# Changing a minibinder against a Eubacteriales toxin

The starting design was an 87-residue, largely helical minibinder that rested a loop and two helices against a toxin from Eubacteriales. All structures and binding effects described here were computed, not measured.

Target sequence, possibly one domain of the toxin: MINKYLEKIKKHITDKGFDFAGGREKNARFMREHGFNIDDITDILLDLNKEHYLDGPQKDHNKKLEGDVWKFKYDLELDTDLNILIYIKVRYNPPNELVCISFHEDEMYI

Starting binder: MIEEIRKLLLEISDEAAEVLYANKGKMTSKSVKELADPGISRKVIEEAKTKEELEKIAFQFYLYHPYLSPENREKLEKIYELLEKLN

Here is the predicted structure of the unmutated complex.
Amino acid sequence: MINKYLEKIKKHITDKGFDFAGGREKNARFMREHGFNIDDITDILLDLNKEHYLDGPQKDHNKKLEGDVWKFKYDLELDTDLNILIYIKVRYNPPNELVCISFHEDEMYI
Amino acid sequence: MIEEIRKLLLEISDEAAEVLYANKGKMTSKSVKELADPGISRKVIEEAKTKEELEKIAFQFYLYHPYLSPENREKLEKIYELLEKLN
Repeated sequence: MINKYLEKIKKHITDKGFDFAGGREKNARFMREHGFNIDDITDILLDLNKEHYLDGPQKDHNKKLEGDVWKFKYDLELDTDLNILIYIKVRYNPPNELVCISFHEDEMYI
Repeated sequence: MIEEIRKLLLEISDEAAEVLYANKGKMTSKSVKELADPGISRKVIEEAKTKEELEKIAFQFYLYHPYLSPENREKLEKIYELLEKLN
């Protein structure tokens, strides 16, 4: 069940932190548009549950990267009647590596 | 405008390094570790040549912007204004 994997991912975040692919333009633009900072990403990742689950485990399409890719869709309420749907993709390679690869507004086919 | 962006990044970099180091348990990437070291951080900024390289550095500082002084947050906003003009 996805819940056991989410527990491991969340424990990794709290114990060791994570890496964020901020060099990807979609991620950086999304964060800037909404004024999100590192604590916002962290809080959202720690709030993931099975209802946000989209897909995984999958291998990264870059075959040199180890670990499994997990995908989520998180519905963030910014204000009454204002929601954004955040597409989240992480690659988890225990015990040492957790990377948030995608953190940006969901496009129809992501 | 690239040299102005670089100057502003250098002016922020010592505080940014201190902030990143104090919060190193949150992120573990190589780029974060480099920017958390003042000597390496200044070298990385001095060696950046393109809008994209400067923008990546600015974004690492931006992720921690609530921990920066008001003065350095204003400099970071100016950096982004300049970056937008570069296209």

In the binder's loop, Gly25, Lys26 and Thr28 formed backbone hydrogen bonds with target Gly17 and Phe18, and Lys26 made a salt bridge with target Asp39. Binder Met27, along with Phe59, Leu63 and Tyr64 from the fourth helix, covered a hydrophobic patch around target Phe20, Met31 and Ile38. Binder Tyr62 and the fifth helix's Tyr80 lay against target Arg32.

## Lys26 to Leu, Lys56 to Arg, Phe59 to Ile

These changes made the binder far less sticky in the prediction, with no reliable placement on the target. Leucine could not keep the salt bridge to target Asp39, and isoleucine may have fitted poorly where the ring had met target Phe20, Gly22, Ala28 and Met31.

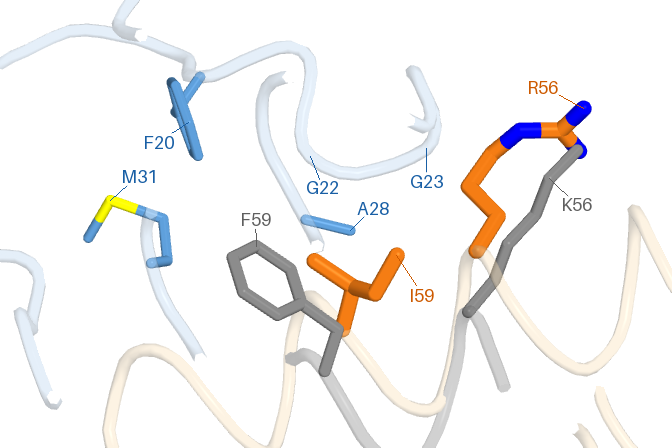
Phe59 to Ile and Lys56 to Arg near target Phe20, Gly23 and Met31, with old side chains gray, new ones orange and target residues blue. Each close-up shows one of several predicted models, with close polar atoms joined by dashes; some don't hold up in repeat predictions, and the text doesn't count them.

## Phe59 to Thr, Leu63 to Gln, Tyr80 to Gln

According to the model, this variant greatly decreased binding, and its position was uncertain. Binder Phe59 and Leu63 had both touched target Phe20, so polar replacements probably weakened the hydrophobic center of the interface.

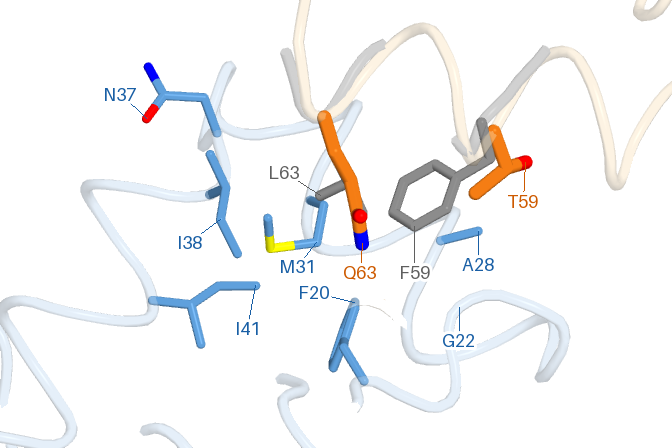
Leu63 to Gln and Phe59 to Thr, laid onto the earlier pose, near target Phe20, Met31 and Ile38.

## Thr28 to Tyr, Tyr80 to Asp

With this pair, the binder was expected to bind far less readily. No dependable complex emerged. A bulky tyrosine may have disturbed the loop's backbone bond to target Phe18, while aspartate removed the ring beside target Arg32.

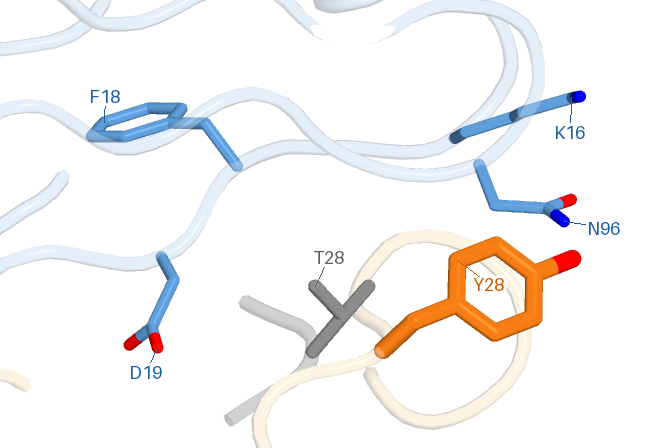
Thr28 to Tyr near target Lys16, Phe18 and Asp19.

## Pro66 to Asn, Tyr80 to Phe, Glu84 to Asp

The predicted result was an improvement. Binder Asn66 kept proline's contact with target Asn37 and added a hydrogen bond to target Asp39. Binder Phe80 stayed against target Arg32, and Asp84 formed a salt bridge with that arginine, where glutamate had made no lasting contact. Binder His65 also gained a hydrogen bond to the backbone of target Gly35. The added polar contacts plausibly helped, and this became the best design so far.

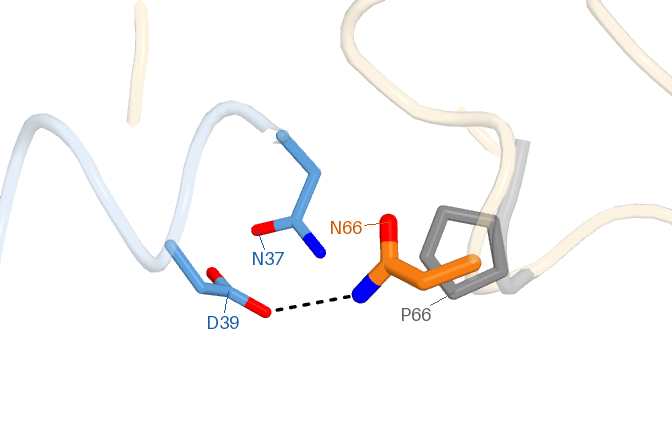
Pro66 to Asn beside target Asn37 and Asp39.

## Phe59 to Leu, Tyr64 to Gln

These changes left the modelled binder much less sticky, without a trustworthy placement. Both removed aromatic rings from the hydrophobic patch, probably leaving target Phe20 and Ile38 less well covered.

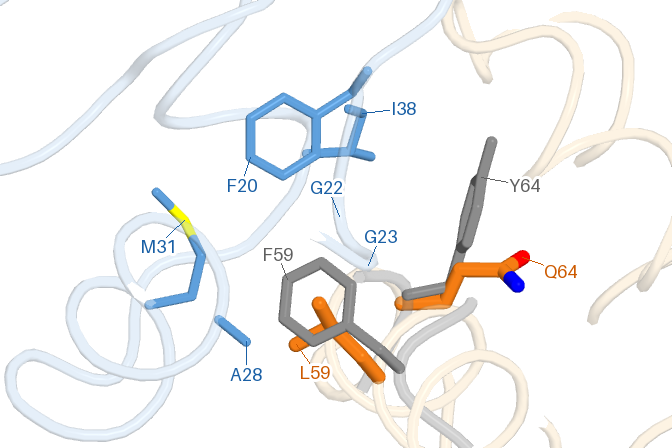
Phe59 to Leu and Tyr64 to Gln near target Phe20, Met31 and Ile38.

## Lys26 to Gln, Ile57 to Val, Tyr62 to Phe

Computed binding fell sharply. Binder Gln26 only grazed the site where lysine had paired with target Asp39, and binder Thr28 lost its backbone bond to target Phe18. Binder Phe62 still touched target Met31 and Arg32 but lacked tyrosine's hydrogen bond to the Met31 backbone. Binder position 57 made no lasting contact either way. A loosened loop was a likely cause.

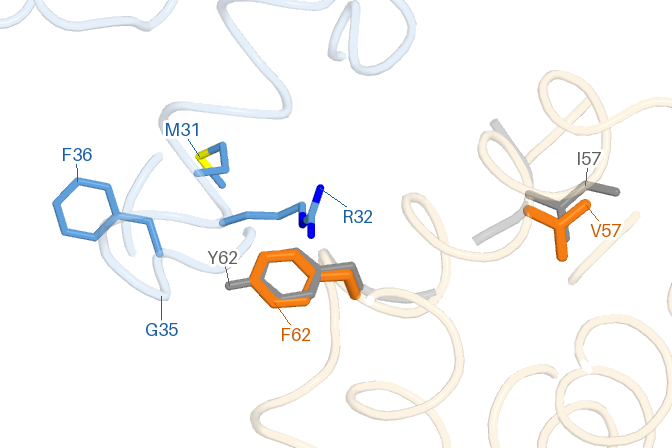
Tyr62 to Phe and Ile57 to Val, with target Met31, Arg32 and Gly35.

## Thr28 to Asn, Phe59 to Met

The binder was now predicted to bind more readily. Binder Asn28 preserved the backbone bond to target Phe18. Binder Met59 kept target Gly22 and Ala28 but traded Phe20 and Met31 for Arg32. Its flexible, unbranched chain may have suited this surface, though neither change was tested alone. Despite losing the hydrogen bond from binder Tyr62, this became the best design so far.

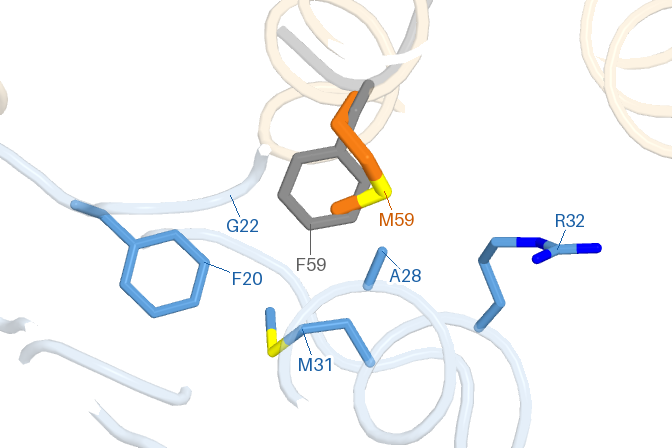
Phe59 to Met among target Phe20, Gly22, Ala28 and Arg32.

## Ala36 to Ser, Tyr64 to Phe

In the prediction, this pair was roughly neutral, and it was not kept. Binder position 36 stayed out of steady contact, and Phe64 touched target Ile38 as tyrosine had, suggesting that the hydroxyl mattered little.

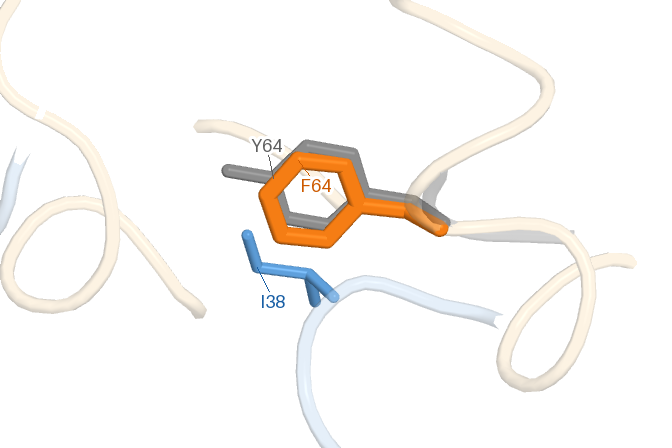
Tyr64 to Phe beside target Ile38.

## Met27 to Gln, Gln60 to Met, Tyr64 to Phe

This combination rendered the binder less sticky in the model. Binder Met27 had lain against target Asp19, Phe20 and Ile38, which glutamine only brushed here. Binder Phe64 kept its contact, and position 60 had no steady one. The loop's weaker hold may have contributed.

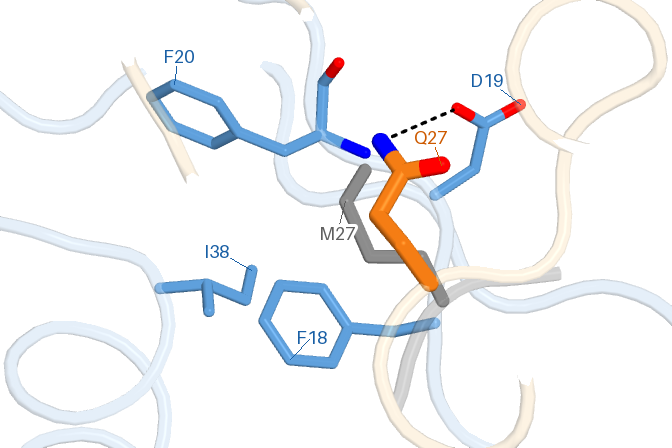
Met27 to Gln near target Asp19, Phe20 and Ile38.

## Gly25 to Gln, Met27 to Ser, Tyr62 to Asn

The model showed a large decrease in binding. Binder positions 25 and 28 lost their backbone bonds to target Gly17 and Phe18, and the smaller Ser27 and Asn62 hardly reached the target. Glycine permits backbone angles that other residues resist, which this loop may have needed.

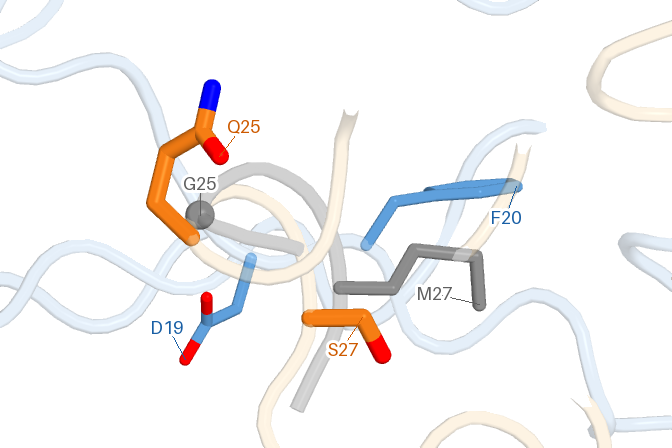
Met27 to Ser and Gly25 to Gln near target Asp19 and Phe20, with the old binder laid onto the new pose.

## Leu63 to Ala, Phe80 to Trp

This variant was expected to bind much less readily and could not be placed reliably. Alanine probably left a gap over target Phe20, while tryptophan may have been too large beside target Arg32.

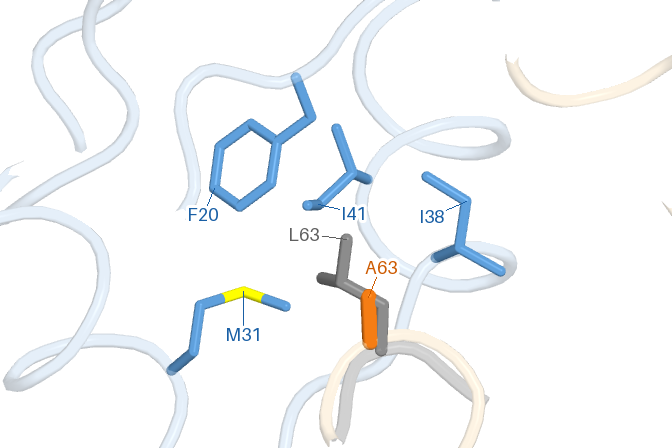
Leu63 to Ala near target Phe20, Met31 and Ile38.

## Tyr62 to Leu, His65 to Ile

The computed outcome was a major setback. Binder Leu62 still met target Met31 and Arg32, but Ile65 could not replace histidine's hydrogen bond to target Gly35, and binder Met59 lost contact with target Arg32. New contacts from binder Ser29 and Leu63 apparently did not compensate.

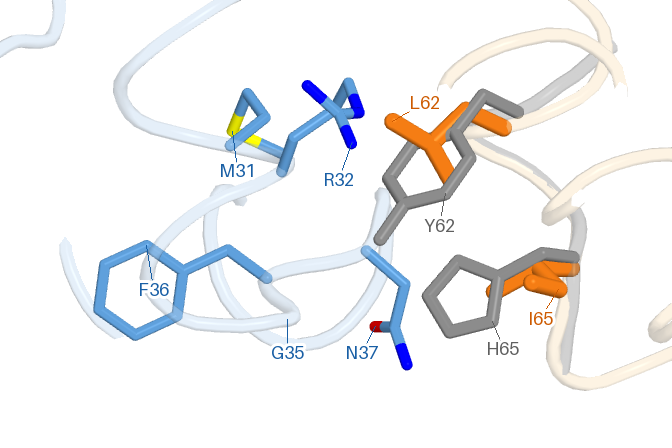
Tyr62 to Leu and His65 to Ile near target Met31, Arg32 and Gly35.

## Gly25 to Ile, Lys26 to Glu, Asn66 to Leu

These changes made the predicted binder far less sticky, with no settled position. Binder Lys26 and Asn66 had both engaged target Asp39. Glutamate probably repelled that acid, and leucine's side chain could offer it no hydrogen bond.

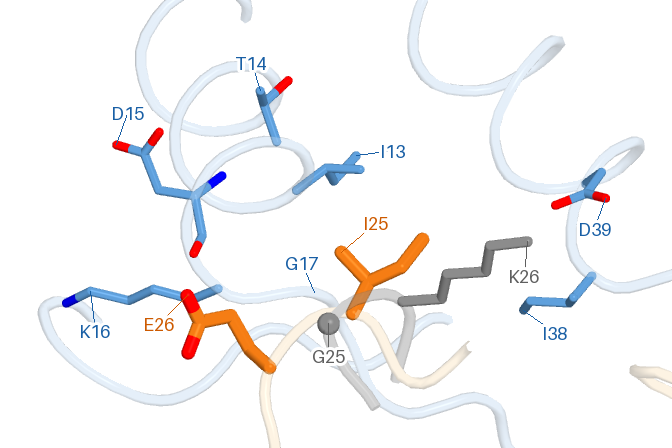
Lys26 to Glu and Gly25 to Ile, laid onto the earlier pose, near target Gly17, Ile38 and Asp39.

## Met27 to Ser, Met59 to Phe, Phe80 to Tyr

According to the model, binding decreased. Binder Ser27 hydrogen-bonded to target Phe18 and Asp19 but gave up methionine's hydrophobic contacts, and binder Asn28 lost its backbone bond. Binder Phe59 and Tyr80 resumed their original contacts. The new hydrogen bonds seemingly did not repay the losses.

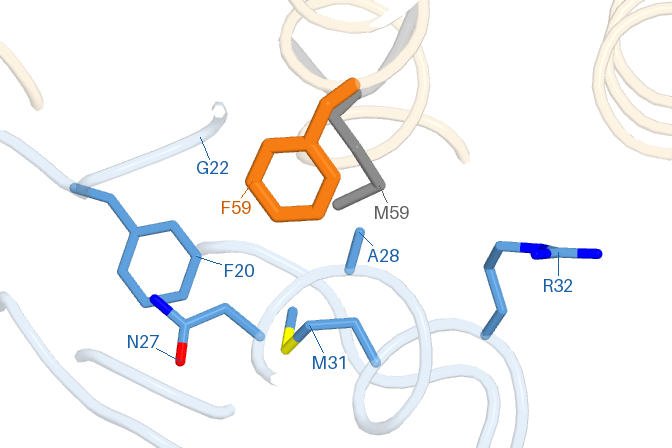
Met59 to Phe among target Phe20, Ala28, Met31 and Arg32.

## Tyr64 to Met, Phe80 to Leu

The binder was predicted to bind far less readily. The new side chains still touched target Ile38 and Arg32, respectively, but binder Met27 came away from target Asp19 and Phe20. The rings may have helped seat the whole interface.

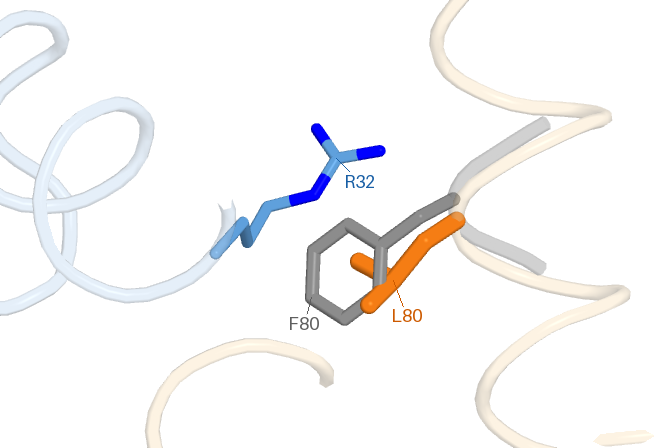
Phe80 to Leu beside target Arg32.

## Lys26 to Leu, Asn28 to Gln, Tyr62 to Arg

This was a large predicted setback, with no credible arrangement of the complex. Leucine removed the charge facing target Asp39, and arginine probably brought an unwelcome positive charge near target Arg32.

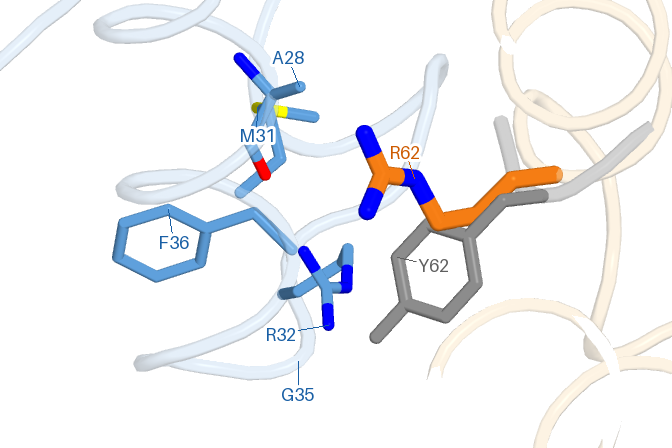
Tyr62 to Arg, laid onto the earlier pose, near target Met31 and Arg32.

## Met27 to Arg, Asn28 to Ser, Tyr62 to Glu

The modelled binder became much less sticky, and its placement was doubtful. Charges replaced side chains that had covered target Phe20, Ile38 and Met31, where burying them would probably be costly.

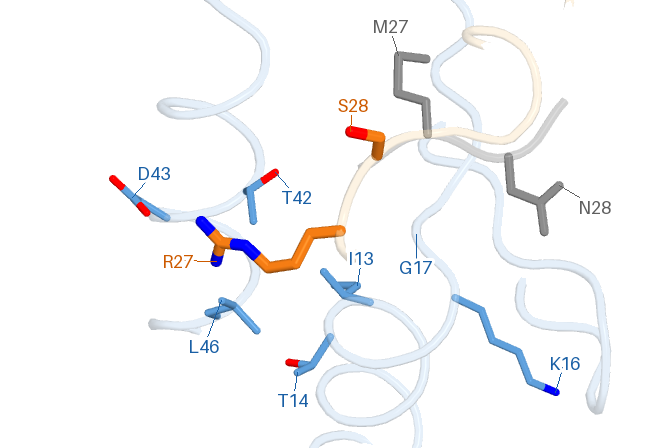
Met27 to Arg and Asn28 to Ser, laid onto the earlier pose, with target Ile13, Lys16 and Gly17.

## Ile2 to Met, Met27 to Gln, Asn66 to Thr

Computed binding increased, and these changes were kept. Binder Gln27 retained only the contact with target Ile38, while binder Thr66 hydrogen-bonded to target Asn37 instead of Asp39. Binder position 2 had no lasting contact before or after. The contacts did not explain the gain, and Gln27 had also appeared in a poorer variant.

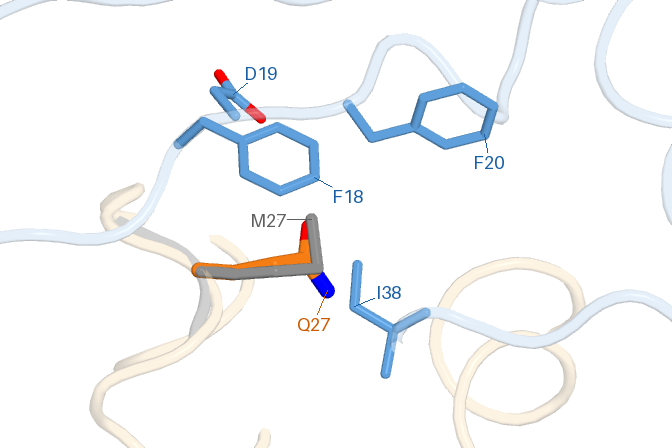
Met27 to Gln near target Phe18, Asp19, Phe20 and Ile38.

## The resulting design and what the target wants

That last variant was the best overall, with a confidently modelled interface and far better predicted binding than the start. It carried Ile2 to Met, Met27 to Gln, Thr28 to Asn, Phe59 to Met, Pro66 to Thr, Tyr80 to Phe and Glu84 to Asp.

Final binder: MMEEIRKLLLEISDEAAEVLYANKGKQNSKSVKELADPGISRKVIEEAKTKEELEKIAMQFYLYHTYLSPENREKLEKIFELLDKLN

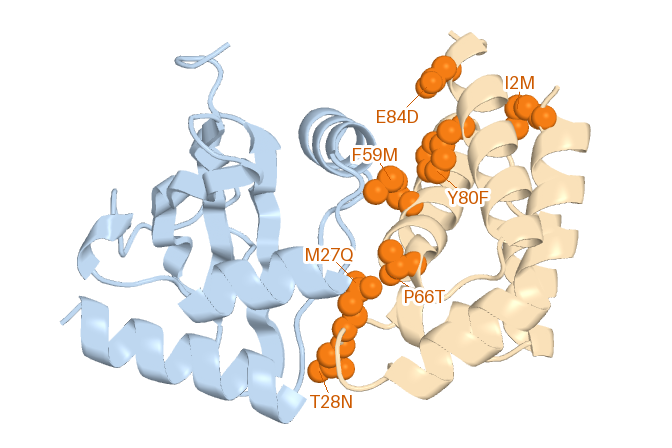
The final complex, with the target pale blue, the binder pale orange and side chains that differ from the start as orange spheres.

Because changes always came in groups, preferences at single positions remain inferences. The predictions favored a binder loop that paired its backbone with target Gly17 and Phe18, using glycine at 25, threonine or asparagine at 28, and lysine at 26 to meet target Asp39. Binder position 27 accepted methionine or, in one combination, glutamine.

Over the target's hydrophobic patch, they favored binder Met59, Leu63 and an aromatic ring at 64. Around target Arg32, they favored binder Tyr62, Phe80 and the acidic Asp84. Binder His65, a small polar residue at 66 and Tyr67 supplied hydrogen bonds along target Gly35, Asn37 and Asp39.

The predictions disfavored variants that replaced binder Gly25, Lys26, Tyr62, Leu63 or His65, put serine or arginine at 27, put isoleucine, leucine or threonine at 59, or gave up the single aromatic ring at 80.